Student: The target is a winged helix-turn-helix domain-containing protein from Alphaproteobacteria, possibly just one domain of it, and the binder is a nanobody, numbered sequentially along its chain.

Target sequence: MTRRFVIEPEGLPDLPGMMLATLDALREIGGSASIHELDEKVIEMEGVTEAEQAHEIPGSAGRIKVAYYLSWARTYLKRGGALENSARGI

Starting nanobody: QVQLVESGGGLVQAGGSLRLSCAASGAISRFYAMTWFRQAPGKEREFVAAVRVSNGSTTYLPSVKGRFTISRDNAKNTVYLQMSSLKPEDTAVYYCGGLPPPRPDDPDGDIYWGQGTQVTVSS

Predicted starting complex, target first:
Amino acid sequence: MTRRFVIEPEGLPDLPGMMLATLDALREIGGSASIHELDEKVIEMEGVTEAEQAHEIPGSAGRIKVAYYLSWARTYLKRGGALENSARGI
Amino acid sequence: QVQLVESGGGLVQAGGSLRLSCAASGAISRFYAMTWFRQAPGKEREFVAAVRVSNGSTTYLPSVKGRFTISRDNAKNTVYLQMSSLKPEDTAVYYCGGLPPPRPDDPDGDIYWGQGTQVTVSS
């Protein structure tokens, strides 16, 4: 029940916590997922609120903050070798 | 350009302790976080621990939480992983990494990794 990250209007979220949540979500889905499926699963599992999901990146044309930082969590995991770049859903 | 070199690995009996070190060739204060990953034989690399450089906040893989402690010494440009209560399943090559700050228009930020240090835990 303890959340691994929160999305605030300002500042950086806890990206290592987002990395762990992403790995757990992938495990729950069964080891492969589209980016959309994975992000939705993380949001569900961590209880990310609608208010949090509404926050945007300043100066980025309405870019959603939670999705943006989940993308960085995936990048860190891919470059660490813990996540394969699987657009095909392996 | 920063290079990372791990040391401190070795063979230890279950229940034992080891301290891993990661020496950086440049200032680690440039990173968002320093991290350790590990890779056991025949398995994919997994995240182990991270420490945020700005505030010292730590995050741990649940299976090592309470047993491992990550820390850093900015003046020495060194990151540590103190491992205790070691188990055979902790056997792996441990890699130190530096995570760059996220940037809105730079999805390819360079992540710096060492060559790894072997930790073997015998039962």
């Amino acid at each position: 029940m303890t959340r691994r990250f929160v999305i605030e209007p300002e500042g950086l979220p806890d990206l290592p916590g987002m990395m762990l949540a992403t790995l757990d979500a992938l495990r729950e889905i069964g080891g492969s997922a589209s980016i959309h499926e994975l992000d939705e699963k993380v949001i569900e599992m961590e209880g990310v609120t609608e208010a949090e999901q509404a926050h945007e990146i300043p100066g980025s044309a309405g870019r959603i903050k939670v999705a943006y930082y989940l993308s960085w969590a995936r990048t860190y995991l891919k470059r660490g070798g813990a996540l394969e770049n699987s657009a095909r859903g392996i | 350009q920063v290079q990372l070199v791990e040391s401190g690995g070795g063979l230890v009996q279950a229940g034992g302790s080891l301290r891993l070190s990661c020496a950086a060739s440049g200032a680690i204060s440039r990173f968002y976080a320093m991290t350790w990953f590990r890779q056991a034989p025949g398995k994919e690399r997994e995240f182990v621990a991270a420490v945020r450089v700005s505030n010292g906040s730590t995050t741990y893989l649940p299976s090592v939480k309470g047993r491992f402690t990550i820390s850093r010494d900015n003046a020495k440009n060194t990151v540590y992983l103190q491992m205790s209560s070691l188990k055979p399943e902790d056997t792996a090559v441990y890699y130190c990494g530096g995570l760059p700050p996220p940037r809105p228009d730079d999805p390819d930020g360079d992540i710096y990794w060492g060559q790894g240090t072997q930790v073997t835990v015998s039962s």

How does the starting design sit?

Tutor: Every structure and effect here is predicted, not measured. The binder's CDR1 and CDR2 meet the target around Pro16, while CDR3 lies along the helix bearing target Trp72, Tyr76 and Arg79. The framework joins in, with binder Phe37 and Phe47 against target Met19.

Student: The first step swaps in Y32L and L99S. What do the old residues touch?

Tutor: Binder Tyr32 rests against target Leu12, Leu15 and Pro16 and hydrogen-bonds to the backbone of Pro13 and Leu15. Binder Leu99 meets target Tyr76. The variant is expected to be a much weaker binder, with no reliable placement. Both swaps remove nonpolar surface, and either could be responsible.

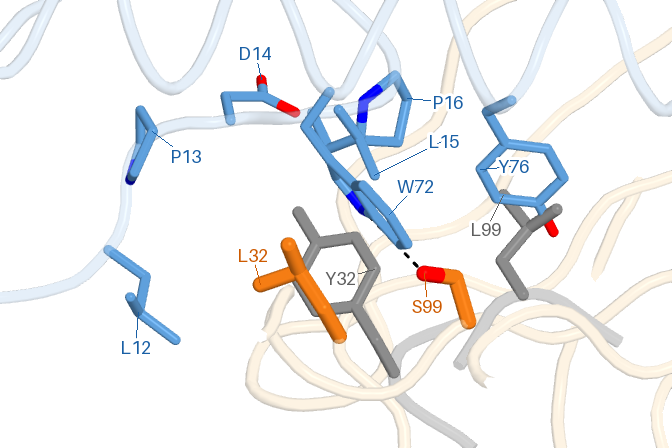
Y32L and L99S near target Leu15, Pro16 and Tyr76, with old side chains gray, new ones orange and target residues blue. Only one of the repeated predictions is pictured each time, with dashes for its possible hydrogen bonds; the text counts only contacts that most of the models share.

Student: What about Y32W alone, putting another aromatic against target Leu12, Leu15 and Pro16?

Tutor: A much weaker binder is expected, again without a dependable pose. Tryptophan is bulkier and lacks the hydroxyl, so the site probably needs tyrosine's particular shape and hydrogen bonding.

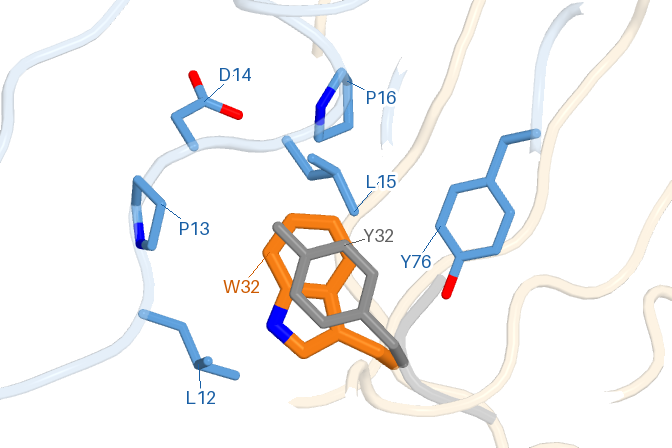
Y32W beside target Leu12, Pro13, Leu15 and Pro16.

Student: And Y32D with P102Y?

Tutor: Besides Tyr32, this replaces binder Pro102, which nestles among target Leu12, Leu15, Tyr69 and Trp72. Predicted binding falls sharply, and no pose is trustworthy. Aspartate may suit those greasy surroundings poorly, and tyrosine may crowd proline's niche.

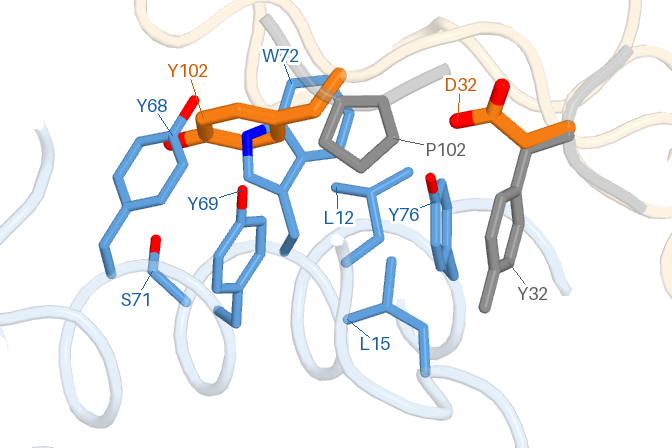
P102Y and Y32D, laid onto the earlier pose, near target Leu12, Leu15, Tyr69 and Trp72.

Student: Next come T59W and P100R. Binder Thr59 touches target Pro16 and Leu20, while Pro100 leans on target Tyr76 and bonds to it through its backbone.

Tutor: This is expected to be a weaker binder. Trp59 adds target Asp14, Gly17 and a hydrogen bond to Arg4's backbone, and binder Arg52 gains a salt bridge with Asp14. Arg100 keeps the backbone bond but loses the packing. Losing proline's rigidity might outweigh the gains, though the swaps aren't separated.

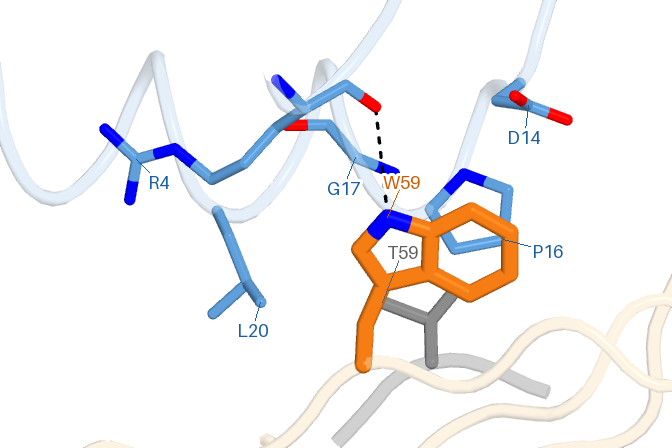
T59W near target Arg4, Asp14, Pro16 and Leu20.

Student: How about R103K and I111W? Binder Arg103 makes a backbone hydrogen bond to target Tyr68, and Ile111 contacts target Tyr76 and Arg79.

Tutor: The pair is expected to give a stronger binder and becomes the parent sequence, the design that further swaps build on. Lys103 only grazes target Tyr68 and Trp72, but Trp111 spreads over Trp72, Thr75, Tyr76 and Arg79. A broad ring plausibly covers this helix face better than isoleucine.

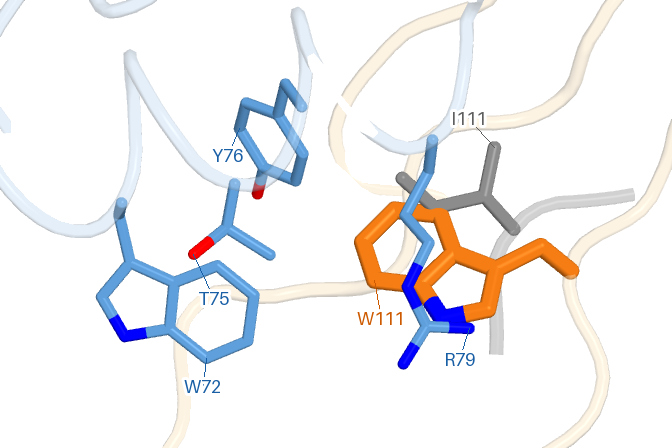
I111W against target Trp72, Thr75, Tyr76 and Arg79.

Student: Then T59Y and L99W? Here binder Thr59 hydrogen-bonds to target Asp14 and touches Pro16 and Leu20, while Leu99 still meets target Tyr76.

Tutor: Expect a far weaker binder, one that finds no convincing pose. Position 59 has already held a large ring without losing the pose, so crowding at 99 is the likelier cause.

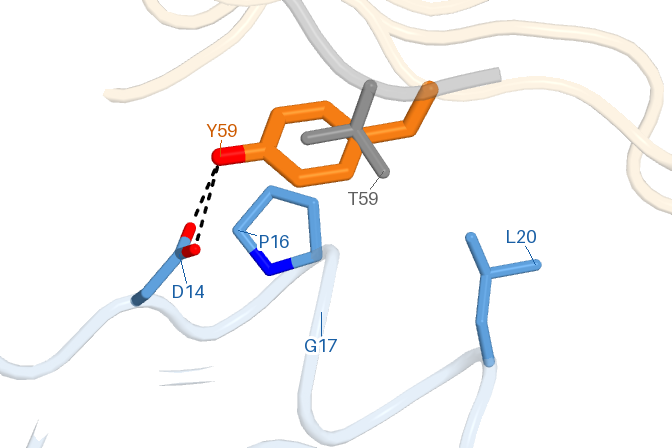
T59Y near target Asp14, Pro16, Gly17 and Leu20.

Student: P107R changes a CDR3 proline with no lasting hold on the target. What happens?

Tutor: It is expected to be a stronger binder, and the parent sequence takes it up. Arg107 lies along target Ser71, Trp72 and Thr75, hydrogen-bonding to Ser71's backbone and side chain and to Thr75. Its own backbone bonds to target Arg79. Arginine's length and hydrogen-bond donors seem well matched to these hydroxyls.

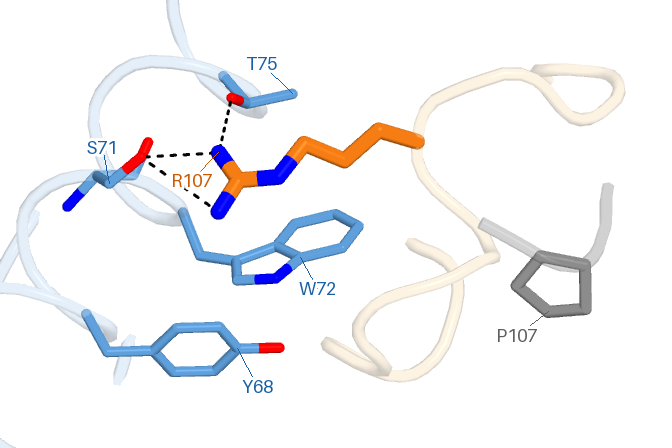
P107R near target Ser71, Trp72 and Thr75, with the old binder laid onto the new pose.

Student: What of R52I and K103R? Binder Arg52 just brushes target Leu12, Pro13 and Asp14, and Lys103 brushes target Tyr68 and Trp72.

Tutor: Predicted binding is about the same, so the parent sequence stays. Ile52 makes no consistent contact. Arg103 regains its backbone bond to target Tyr68, but binder Pro102 loses its own, and Pro100 stops packing against target Tyr76. Both swapped positions look peripheral.

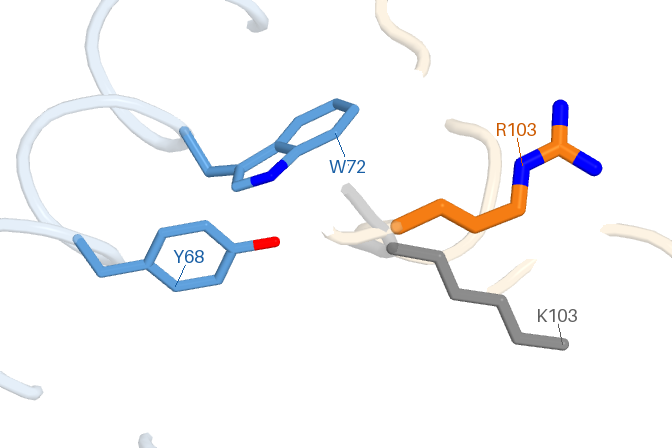
K103R beside target Tyr68 and Trp72.

Student: And L99Y with R107G, replacing the leucine on target Tyr76 and the arginine on target Ser71, Trp72 and Thr75?

Tutor: That is expected to be a much weaker binder, with no credible pose. Glycine cannot supply arginine's side-chain bonds, and tyrosine may be too large at 99.

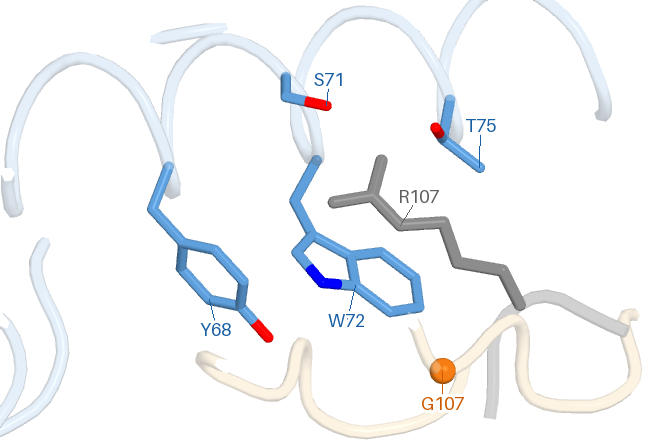
R107G, laid onto the earlier pose, near target Ser71, Trp72 and Thr75.

Student: R107Y and W111I change that same arginine and the tryptophan spanning target Trp72, Thr75, Tyr76 and Arg79. How do they fare?

Tutor: A weaker binder is expected. Tyr107 scarcely reaches target Thr75, Ile111 keeps only Tyr76 and Arg79, and binder Pro102 loses its bond to target Tyr68. The grip on this helix apparently loosens at both positions.

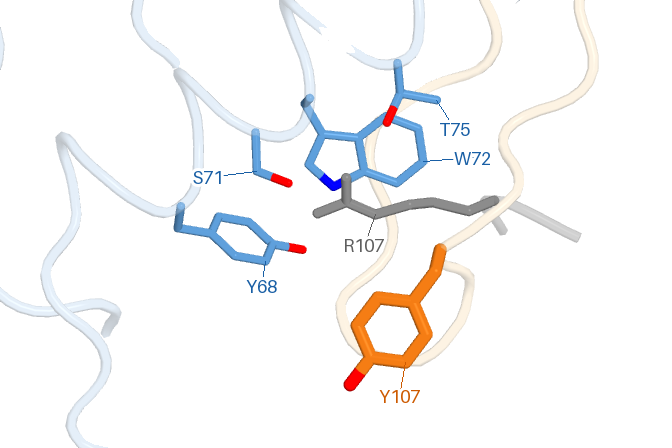
R107Y near target Ser71, Trp72 and Thr75.

Student: What about T59K and R107F, with binder Thr59 on target Pro16 and Leu20, and Arg107 bonded to target Ser71 and Thr75?

Tutor: The prediction is a weaker binder. Lys59 touches more of the target and forms a salt bridge with Asp14, but Phe107 meets only Trp72, and binder Pro102's bond to target Tyr68 goes. The new bridge probably cannot repay arginine's lost hydrogen bonds.

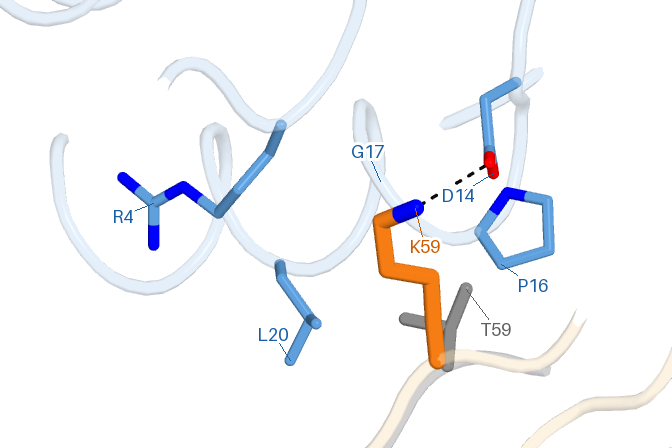
T59K near target Arg4, Asp14, Pro16 and Leu20.

Student: And T59W with P104Y? Binder Thr59 sits as before, and Pro104 skims target Arg63 and Tyr68.

Tutor: This is expected to be a stronger binder and becomes the parent sequence. Trp59 rests on target Asp14 and Pro16, Tyr104 only skims Tyr68 and Trp72, and binder Pro100 loses its packing on target Tyr76. These contacts don't clearly explain the gain. They leave the credit open, though the result suggests P100R was the trouble in the earlier T59W pair.

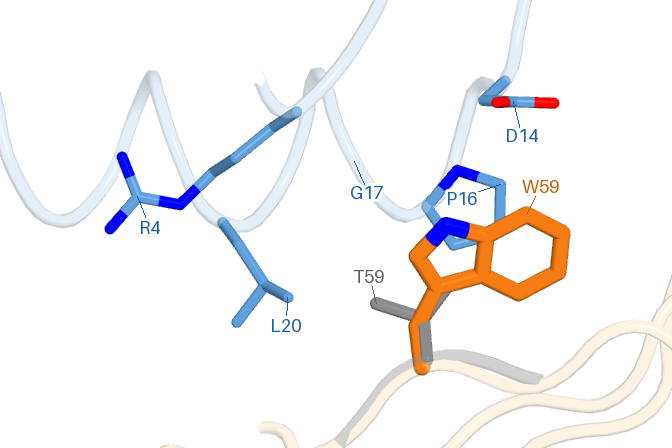
T59W near target Asp14, Pro16 and Leu20.

Student: Suppose W59T and W111I take the tryptophans off target Asp14 and Pro16 and off the Trp72 helix?

Tutor: A much weaker binder is expected. Thr59 returns to target Pro16 and Leu20, while Ile111 lets go of Trp72 and Thr75. Binder Pro100 regains its packing, and backbone bonds to target Tyr68 shift from binder Pro102 to Lys103 and Tyr104. At least one tryptophan seems to matter considerably.

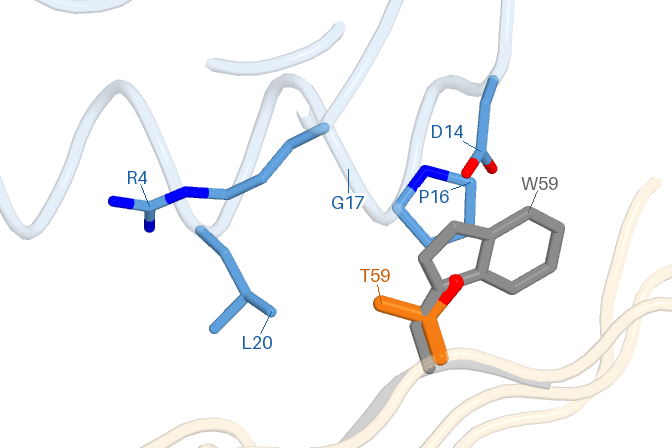
W59T near target Asp14, Pro16 and Leu20.

Student: How about Y32D and R107Q, changing the tyrosine by target Leu15 and Pro16 and the arginine by target Ser71 and Thr75?

Tutor: Expected binding drops steeply, and the pose becomes unreliable. Aspartate lacks the ring, and glutamine is shorter than arginine and uncharged, so both patches may suffer.

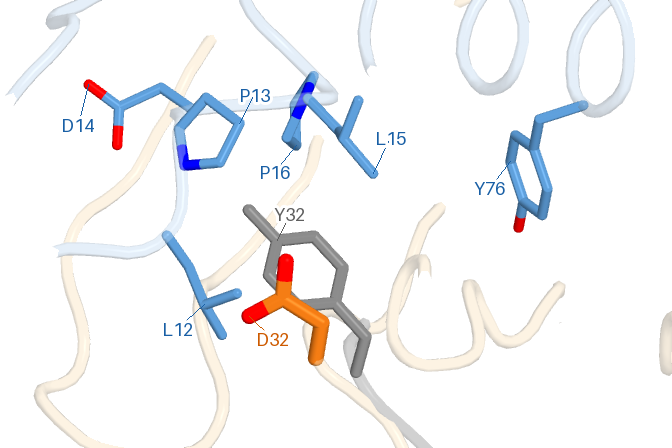
Y32D near target Leu12, Pro13, Leu15 and Pro16.

Student: And Y32E with W111I, replacing that tyrosine and the tryptophan over target Trp72 and Tyr76?

Tutor: It is expected to be a far weaker binder, with no dependable placement. Isoleucine at 111 has kept a pose before, which points toward glutamate, a charge among nonpolar side chains and backbone carbonyls.

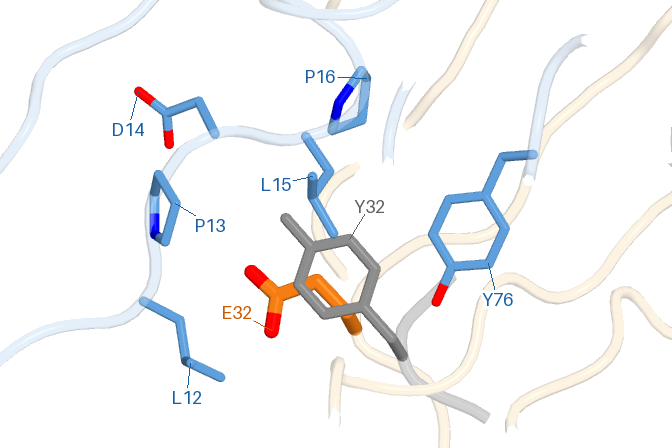
Y32E near target Leu12, Pro13, Leu15 and Pro16.

Student: What about Y32N and D108N? Binder Tyr32 holds its usual place by target Leu15, and Asp108 forms a salt bridge with target Arg79.

Tutor: A much weaker binder is predicted. Asn32 only grazes target Leu12, Leu15 and Pro16, and Asn108 hardly reaches Arg79. Binder Arg107 loses part of its hold, and Pro102 its bond to target Tyr68. Binder Arg52, Pro100 and Gly109 gain contacts, but apparently too little to replace the ring and the charge pair.

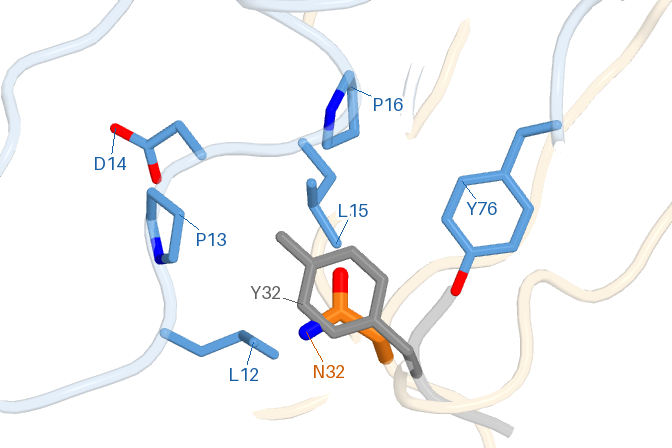
Y32N near target Leu12, Pro13, Leu15 and Pro16.

Student: Which design comes out best overall?

Tutor: The parent sequence carrying T59W, R103K, P104Y, P107R and I111W. It is expected to be a much stronger binder than the start, with a confidently modelled interface.

Final nanobody: QVQLVESGGGLVQAGGSLRLSCAASGAISRFYAMTWFRQAPGKEREFVAAVRVSNGSTWYLPSVKGRFTISRDNAKNTVYLQMSSLKPEDTAVYYCGGLPPPKYDDRDGDWYWGQGTQVTVSS

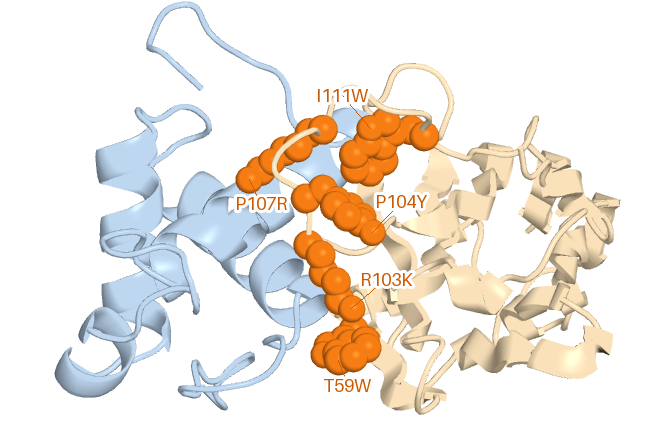
The whole final complex, target pale blue and binder pale orange, with side chains that differ from the start as orange spheres.

Student: So what does this target want from a binder?

Tutor: The predictions favor tyrosine at binder position 32, packing against target Leu12, Leu15 and Pro16 while bonding to the backbone. Along the target's Trp72 helix, they favor arginine at 107 for Ser71 and Thr75, and a broad tryptophan at 111. Tryptophan at 59, over target Pro16, also features, though never tested alone.

They support keeping binder Leu99, Pro100, Pro102 and the Asp108 salt bridge to target Arg79, but those were only changed in pairs. Framework Phe37, Phe47 and Trp113 add packing and went untested.

Avoid replacing Tyr32, even with tryptophan. On the paired evidence, also avoid large rings or serine at 99, isoleucine at 111, and swaps that give up Arg107's hydrogen bonds.